The target is a DUF2019 domain-containing protein from Bacteroidota.

Target sequence: MTDPIQEYIRLACEHGECILNGDSKKGNKIHKALMKSINQIRKGTSETREAFYQLLNHNNDSVKIWTSTALLATLEREAVLALETIAQNNKDIFSLTASGTLDCWNKGILTHILDWRQSETAD

Starting antibody Fv, numbered sequentially along each chain: VH: DVQLVESGGGLVQPGGSRKLSCSASGFTLSKYWMHWVRQAPEKGLEWVAYIQAVSGKTYYADTVKGRFTISRDDPKNTLFLQMTSLRSEDTAMYYCVRDDPIYSGVGLDFWGQGTTLTVSS VL: DIVMTQATSSVPVTPGESVSISCRSSKSLRNKLGNTLLYWFLQRPGQSPQLLIYRATNRFSGVPDRFSGSGSGTAFTLTISRLEAEDVGVYYCMQDLEDPYTFGAGTKLELK

This is the structural model for those sequences.
């Protein structure tokens, strides 16, 4: 079986490169693949979900942003801290993305973020 | 040098209002989570509120929700606690506290000397 | 809310002895990332609290090595070896796993 965590990391890194290169067509395609990948991981084993949680500490900013955004309703404190780390760098597009995500979260605009704790109990 | 200096305490009647201030130096206040923690005379520590770095999202203890507002003035590097509908139970030493969860992960690492609020008729 | 329990409110001590202070939480303080979110503070008489131990076992900068933290899950211990007179005061445990942050009621060390 394909390792869903390694595939997610690959997609998130590639999406980050699309953001840097301005390749919106490829970026939008990868965005859809990332949404599907996140949903697969959420519905996976508890070991897979725990491995995903550890990606909040990943060194790639795109991986951290995608992971922290997905976990805002589940691991709010840790996700906010990951986003704050990127936002405070304030040196590139990822810093702006992180700041914007935090602002939207504070304003309650991110209403589609799922709480994974229900998924952990339902198996 | 990190310093936190609280002010604005004193004697207030029940039902009254008061605004506490905390002047920060040696660091940029908006890059940290900032807290108010209080201690009633001869009692333990009670967390009151915090404001997150960057976005400024706020959280409150149930005992103060709806009556207290934490805020900050980033240009002045100052934290505030606006208190209304004060009760005798709010009588305490109020501490301004820095939370460094991002870079060092140490939590509540610097505490001010506190300012005393007394709510008495 | 997570309840933090320090069952012993006061411990008479003598300089030079080793002493341990216990703290229990109403639920595990381990987060999903494997960190244990338990902290120890000392409040000396007439002073504000100061951080001693973060994440259960790590000494904060400038804290003497006679202070050590241990424990995991729901049971935690702060140990002071070769206690000094300046170590008297009230010791608090705290958690920041969940809002609200909660403290134990404190354990006072006082000279015999």
């Amino acid at each position: 079986m394909t390792d869903p965590i390694q595939e997610y990391i690959r997609l998130a890194c590639e999406h980050g490169e699309c953001i840097l290169n301005g390749d919106s067509k490829k970026g939008n395609k990868i965005h859809k693949a990332l949404m599907k990948s996140i949903n697969q991981i959420r519905k996976g084993t508890s070991e897979t979900r725990e491995a995903f949680y550890q990606l909040l500490n990943h060194n790639n900013d795109s991986v951290k942003i995608w992971t922290s955004t997905a976990l805002l309703a589940t691991l709010e404190r840790e996700a906010v801290l990951a986003l704050e780390t990127i936002a405070q760098n304030n040196k590139d597009i990822f810093s702006l993305t992180a700041s914007g995500t935090l602002d939207c979260w504070n304003k309650g605009i991110l209403t589609h973020i799922l709480d994974w704790r229900q998924s952990e109990t339902a198996d | 040098d990190v310093q936190l200096v609280e002010s604005g305490g004193g004697l207030v009647q029940p039902g009254g209002s008061r605004k506490l201030s905390c002047s920060a130096s040696g660091f940029t206040l908006s890059k940290y989570w900032m807290h108010w923690v209080r201690q009633a005379p001869e009692k333990g520590l009670e967390w009151v509120a915090y404001i997150q770095a960057v976005s400024g999202k706020t959280y409150y203890a149930d005992t103060v929700k709806g009556r207290f507002t934490i805020s900050r003035d980033d240009p002045k590097n100052t934290l505030f606690l606006q208190m209304t509908s004060l009760r005798s139970e709010d009588t305490a030493m109020y501490y301004c506290v820095r939370d460094d969860p991002i870079y060092s992960g140490v939590g509540l690492d610097f505490w001010g000397q506190g300012t005393t609020l007394t709510v008495s008729s | 809310d997570i309840v933090m329990t320090q069952a012993t409110s006061s411990v008479p001590v003598t300089p030079g002895e080793s002493v341990s202070i216990s703290c229990r939480s109403s639920k595990s303080l381990r987060n999903k990332l494997g960190n244990t979110l338990l902290y120890w503070f000392l409040q000396r008489p007439g002073q504000s609290p100061q951080l001693l131990i973060y994440r259960a076992t790590n000494r904060f900068s400038g804290v003497p090595d006679r202070f050590s933290g241990s424990g995991s899950g729901t049971a935690f211990t702060l140990t002071i070896s070769r206690l000094e007179a300046e170590d008297v005061g009230v010791y608090y445990c705290m958690q920041d796993l969940e809002d609200p942050y909660t403290f134990g009621a404190g354990t006072k060390l006082e000279l015999k």

All structures and outcomes here are computed, not measured by experiment.

## Round 1

If VH K31→N + VH S55→G + VL D96→N is engineered into this binder, the target is predicted to find it an essentially unchanged partner. VH N31 and VL N96 lose their positions' backbone hydrogen bonds to target Q88 and R77, respectively. VH G55 keeps its backbone bond to target N106 but leaves L102. New packing of VH W33 and Q52 against target V80 may offset these and other losses. The starting design remains the parent sequence.

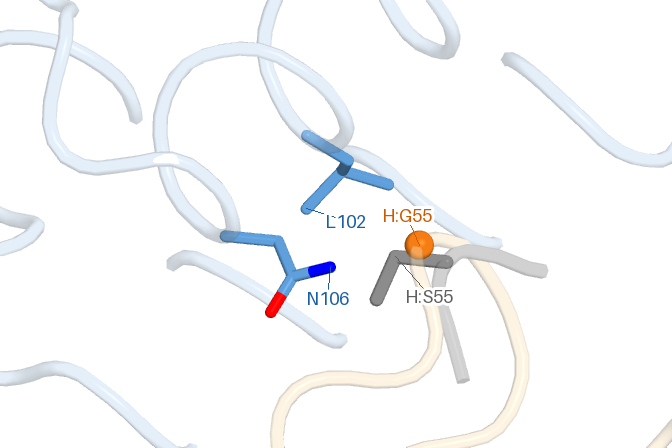
VH S55→G beside target L102 and N106, with the old side chain gray, the new residue orange and the target blue. Each close-up shows one of several predicted models, with close polar atoms joined by dashes; only those that persist from model to model count as bonds in the text.

## Round 2

Replacement set VH I102→L + VL L33→T; predicted standing against the parent sequence: far below it. In the parent, VH I102 rests on target L81, E84 and T85, and VL L33 on target Y53, Q54 and E78. The variant has no reliable pose. Leucine branches differently and threonine is shorter and more polar, so either could spoil the fit.

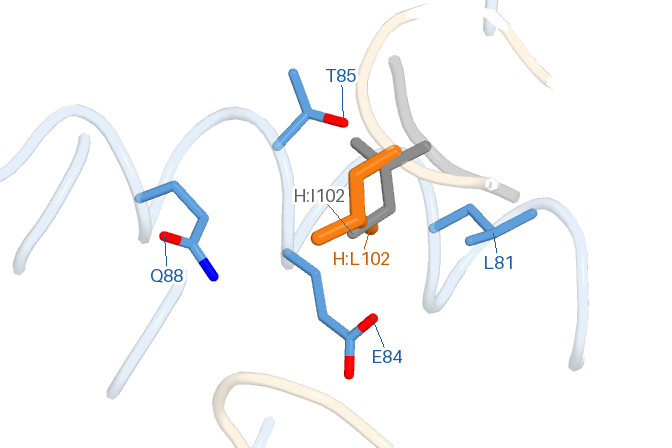
VH I102→L with target L81, E84, T85 and Q88.

## Round 3

As I read the prediction, VH V54→R is a large loss for binding. The parent's valine nestles among target E84, A87, Q88 and L102, all on helices. The variant cannot be placed with confidence; I suspect arginine is too bulky here, even with a glutamate nearby.

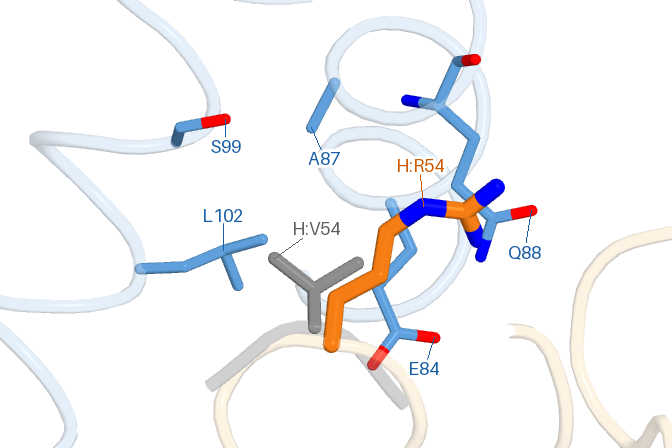
VH V54→R overlaid on the parent pose, with target E84, A87, Q88 and L102.

## Round 4

With VH Q52→V + VH K57→S + VH I102→K built in, the target is expected to find the binder a much looser partner. VH Q52 only grazes the target, but serine cannot keep the VH K57 salt bridge to target E76, and VH K102 puts a charge where isoleucine covers target L81. Either could be costly, though no dependable pose emerges to confirm it.

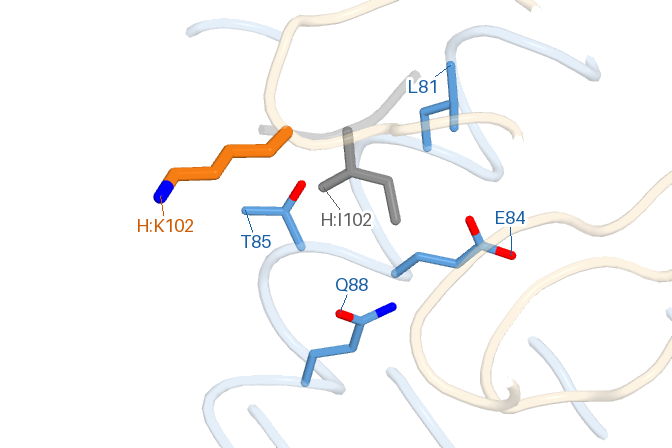
VH I102→K overlaid on the parent pose, with target L81, E84 and T85.

## Round 5

Replacement set VH A53→H + VH K57→H + VL D99→N; computed standing: far behind the parent sequence. The parent has salt bridges from VH K57 to target E76 and from VL D99 to target R77. Largely neutral replacements would forfeit them, and histidine may crowd the backbone bond from VH 53 to target E84. The variant's placement is uncertain.

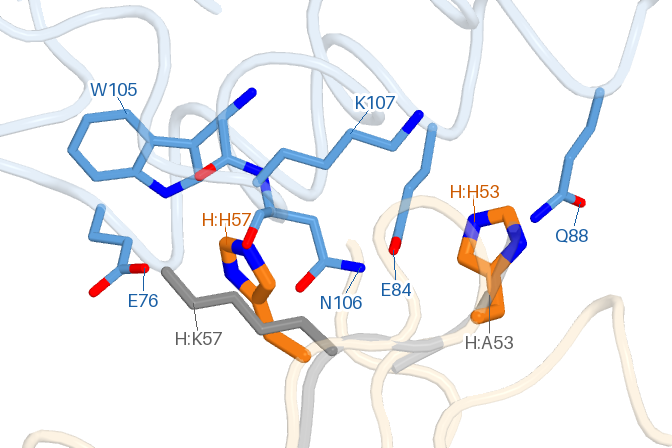
VH A53→H + VH K57→H overlaid on the parent pose, with target E76, E84, Q88 and N106.

## Round 6

To my eye, VH A53→G + VH Y59→L is a heavy loss for predicted binding. Leucine lacks the hydroxyl with which VH Y59 hydrogen-bonds to target E76. Glycine could keep the backbone bond to target E84 but may loosen CDR-H2. Without a trustworthy pose, both are guesses.

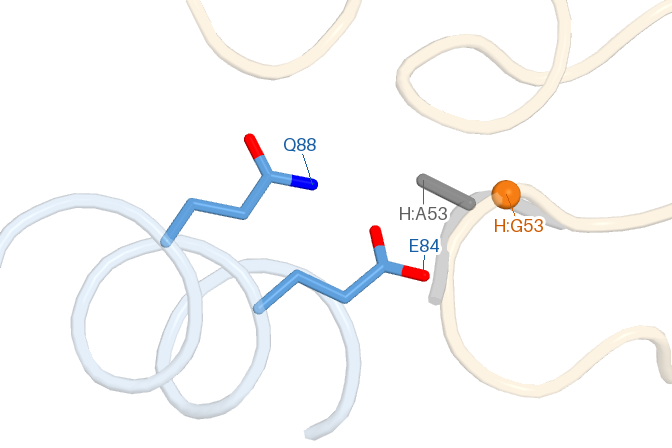
VH A53→G with target E84 and Q88.

## Round 7

If the binder takes on VH K31→V + VH I102→V + VH Y103→F, the target is predicted to hold it far more loosely. In the parent, VH K31 lies against target Q88 and VH Y103 hydrogen-bonds to it. Phenylalanine drops the hydroxyl, and VH V102 offers less surface to target L81. The pose is unresolved, but the grip on this helix plausibly thins.

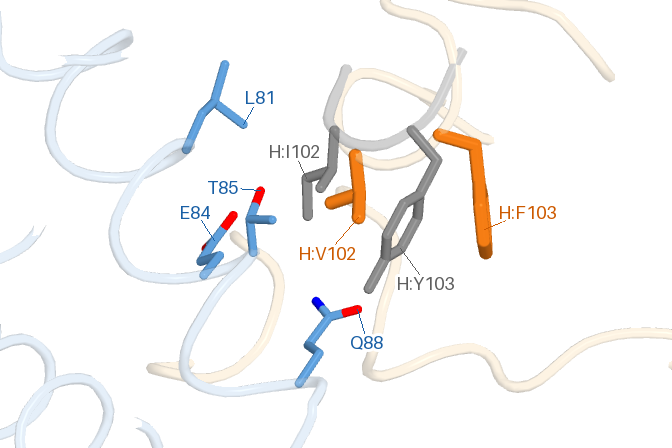
VH I102→V + VH Y103→F overlaid on the parent pose, with target L81, E84, T85 and Q88.

## Round 8

Replacement VH Q52→K; modelled standing: far below the parent sequence. Glutamine only brushes target V80 and E84, and a positive charge might seem welcome near target E76. Yet the variant finds no convincing pose, and the contacts do not explain the drop.

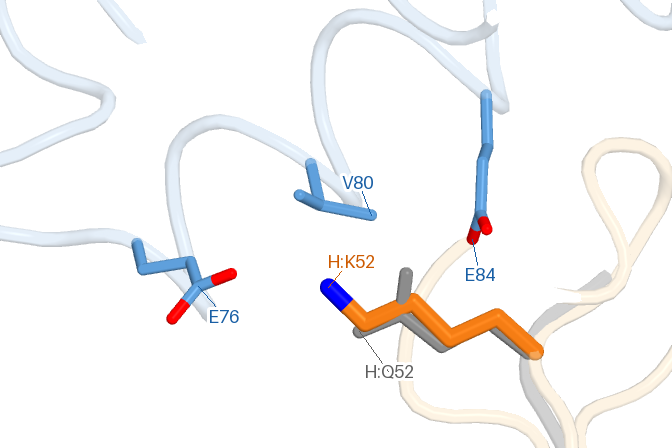
VH Q52→K overlaid on the parent pose, with target E76, V80 and E84.

## Round 9

The way I see it, VH K31→Q + VL N31→D is a major loss for computed binding. VL N31 hydrogen-bonds to target E78, which would probably repel an aspartate. The variant's geometry is unreliable, and disturbing the VH K31 contact with target Q88 may also contribute.

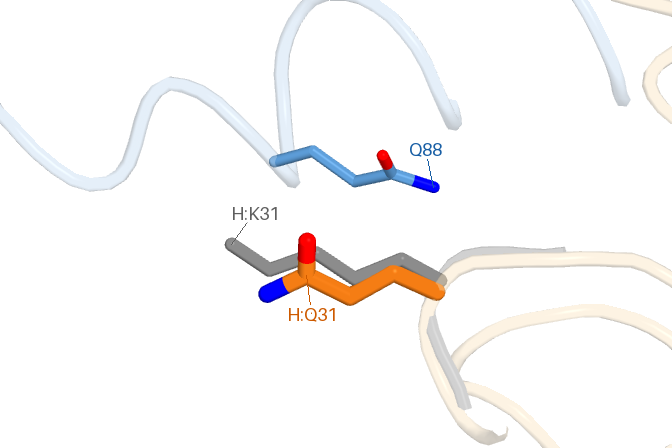
VH K31→Q overlaid on the parent pose, with target Q88.

## Round 10

If VH A53→K + VH G56→R + VH Y59→G goes into this binder, the target is expected to find it a looser partner. Long cations replace small residues near target E84 and N106, and the tyrosine that bonds to target E76 disappears. Crowding or that missing bond could be responsible; no firm pose distinguishes them.

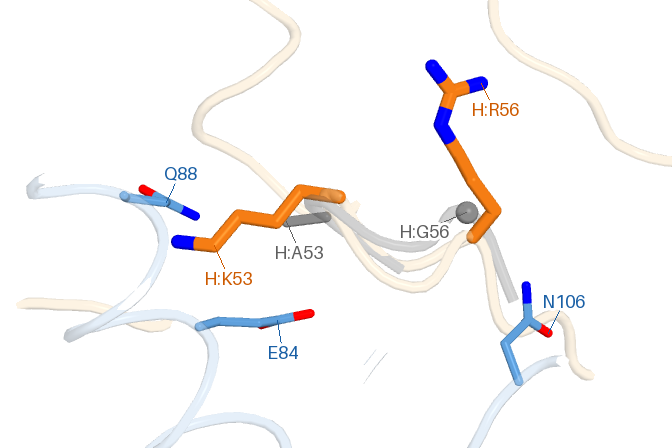
VH A53→K + VH G56→R overlaid on the parent pose, with target E84, Q88 and N106.

## Round 11

Replacement set VH V54→F + VL K32→R + VL D96→P; predicted standing: far short of the parent sequence. Phenylalanine may overfill the space by target A87 and L102, and proline may distort the CDR-L3 backbone that bonds to target R77. Arginine alters the side chain facing target Y53 and L75. No credible pose separates these effects.

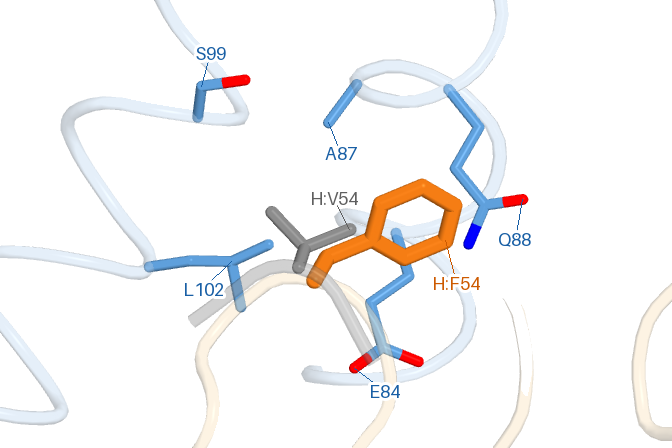
VH V54→F overlaid on the parent pose, with target E84, A87, Q88 and L102.

## Round 12

In my reading, VL K32→A + VL E98→D is a gain for predicted binding. Alanine keeps lysine's packing against target Y53 and L75 and its backbone bond to Q54, so the long charged chain looks dispensable. VL 98 makes no lasting contact before or after. Elsewhere, VH S55 leaves target L102, VH I102 leaves target E84, and VH Y103 loses its bond to target Q88, so the contacts do not account for the gain. Both replacements enter the parent sequence.

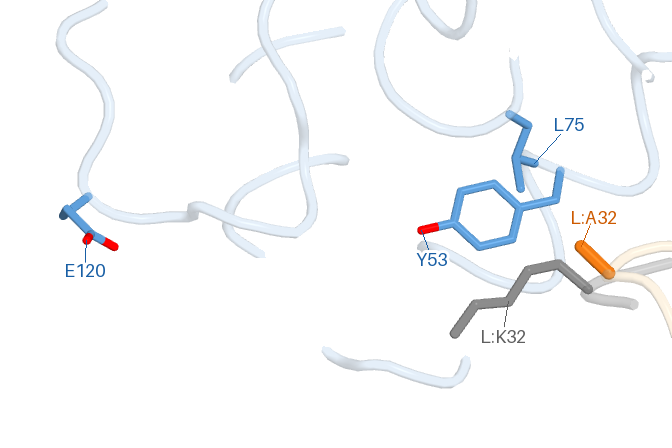
VL K32→A with target Y53, L75 and E120.

## Round 13

Given VL N31→I + VL L97→G + VL Y101→N, the target is predicted to find the binder a far looser partner. In this parent, VL N31 only skims target E78 and VL L97 has no stable contact, while VL Y101 hydrogen-bonds to target R77. Asparagine may not reach that far, or glycine may unsettle the loop. The binding mode is left uncertain.

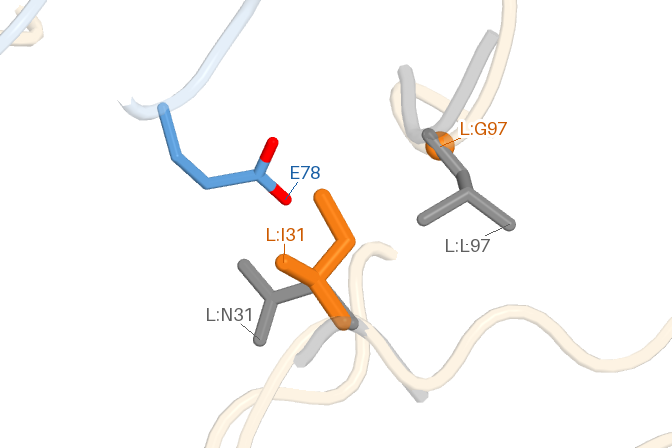
VL N31→I + VL L97→G overlaid on the parent pose, with target E78.

## Round 14

Replacement VH Q52→R; computed standing against the parent sequence: outperforms it. Where glutamine hardly reaches the target, arginine lies against V80 and forms a salt bridge with E76. VH K57 gives up its own bridge to target E76, VH V54 slips off target L102, and VH S55 gains a hydrogen bond to target N106.

Lysine fares badly here in round 8, so charge alone seems insufficient. Arginine's longer reach and flat guanidinium group may be what fits, although the parents in those rounds differ. VH R52 is carried forward.

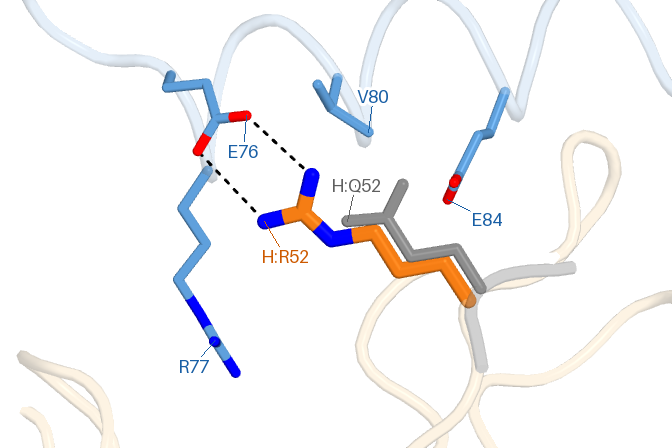
VH Q52→R with target E76, R77, V80 and E84.

## Round 15

I take VH S30→L + VL D96→Q to be a large loss for modelled binding. VH S30 is marginal to target Q88, whereas VL D96 now holds target R77 through packing, a backbone bond and a salt bridge. Removing that charge is my main suspect, but the pose is doubtful and the leucine is not tested alone.

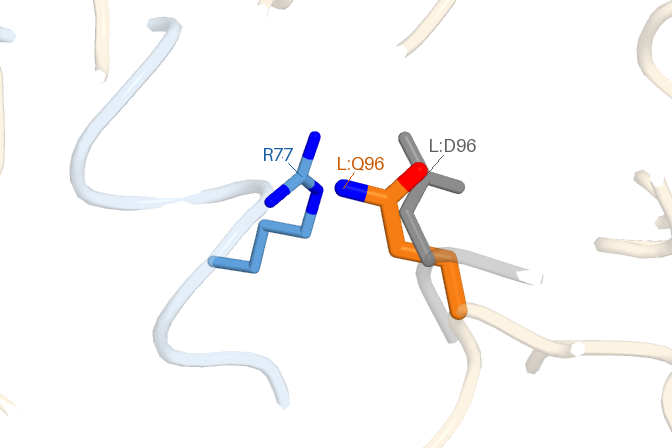
VL D96→Q with target R77.

## Round 16

If VH A53→T + VH P101→T + VL R30→K is engineered in, the target is predicted to find the binder a tighter partner. VH A53 scarcely meets target E84 and Q88 in this parent; threonine, adding a methyl and a hydroxyl, presses on E84 and hydrogen-bonds to Q88. VH T101 keeps proline's contact with target L81, and VL 30 still has no persistent contact.

VH V54 regains target L102 and VH I102 regains target E84, while VL D96 loses its salt bridge to target R77. VH T53 offers a plausible explanation, but its effect is not isolated. The whole set joins the parent sequence.

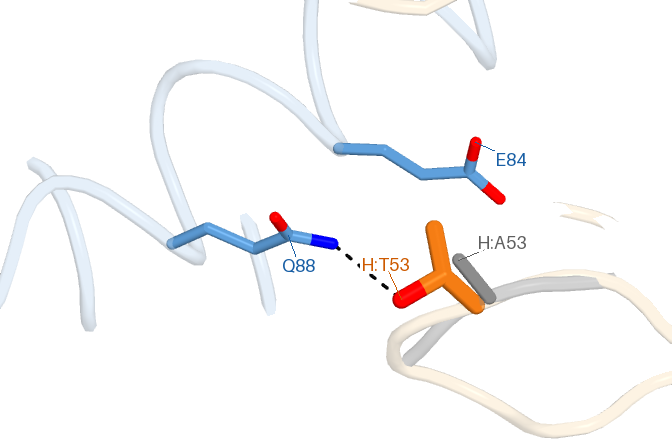
VH A53→T with target E84 and Q88.

## Round 17

Replacement set VH Y59→D + VL A32→D; predicted standing: far beneath the parent sequence. VH Y59 now just brushes target E76, which could repel an aspartate. VL A32 sits against target Y53 and L75, a largely nonpolar patch where a carboxylate would be costly to bury. Both readings are inferences, as the variant has no secure pose.

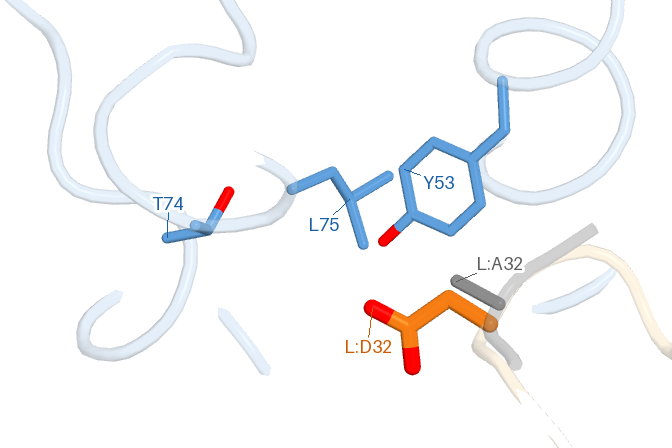
VL A32→D overlaid on the parent pose, with target Y53, T74 and L75.

## Final design

The best design is the one from round 16, carrying VH Q52→R + A53→T + P101→T and VL R30→K + K32→A + E98→D. It is predicted to bind far better than the start, with moderate confidence in the modelled interface.

Final sequence: VH: DVQLVESGGGLVQPGGSRKLSCSASGFTLSKYWMHWVRQAPEKGLEWVAYIRTVSGKTYYADTVKGRFTISRDDPKNTLFLQMTSLRSEDTAMYYCVRDDTIYSGVGLDFWGQGTTLTVSS VL: DIVMTQATSSVPVTPGESVSISCRSSKSLKNALGNTLLYWFLQRPGQSPQLLIYRATNRFSGVPDRFSGSGSGTAFTLTISRLEAEDVGVYYCMQDLDDPYTFGAGTKLELK

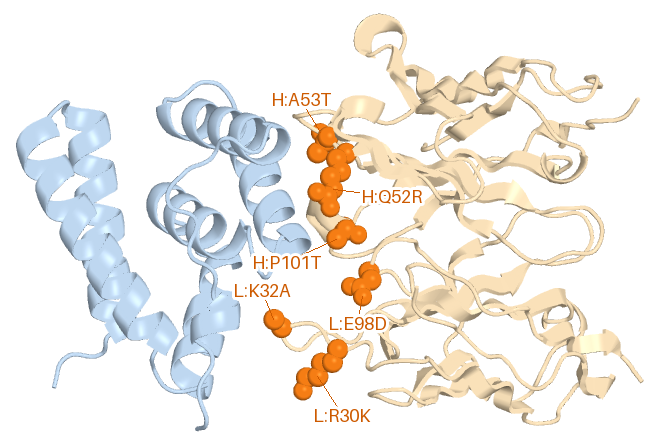
The final complex, with the target pale blue, the binder pale orange and side chains that differ from the start as orange spheres.

## What this target wants

The predictions favor a binder that follows the target helix from E76 to Q88. At the charged end, they favor arginine at VH 52 for target E76 and V80, despite the like charge of target R77 nearby. That R77 is met by an acid at VL 99 and by the aromatics VL Y101 and VH W33, the latter also bonding to target E84. A neutral amide at VL 31 suits target E78.

Farther along, the favored side chains are compact and branched: VH T53 at target E84 and Q88, VH V54 at target A87 and L102, and VH T101 and I102 over target L81. VH K31 and Y103 add contact with target Q88, and VH S55 and K57 with target N106. Around target Y53, the predictions favor nonpolar VL A32 and L33.

Single replacements argue against arginine at VH 54 and lysine at VH 52. Less certainly, since the evidence comes from combined replacements, the predictions disfavor acids at VL 31, VL 32 and VH 59, changes to VH I102, and stripping away the partners of target E76 and R77.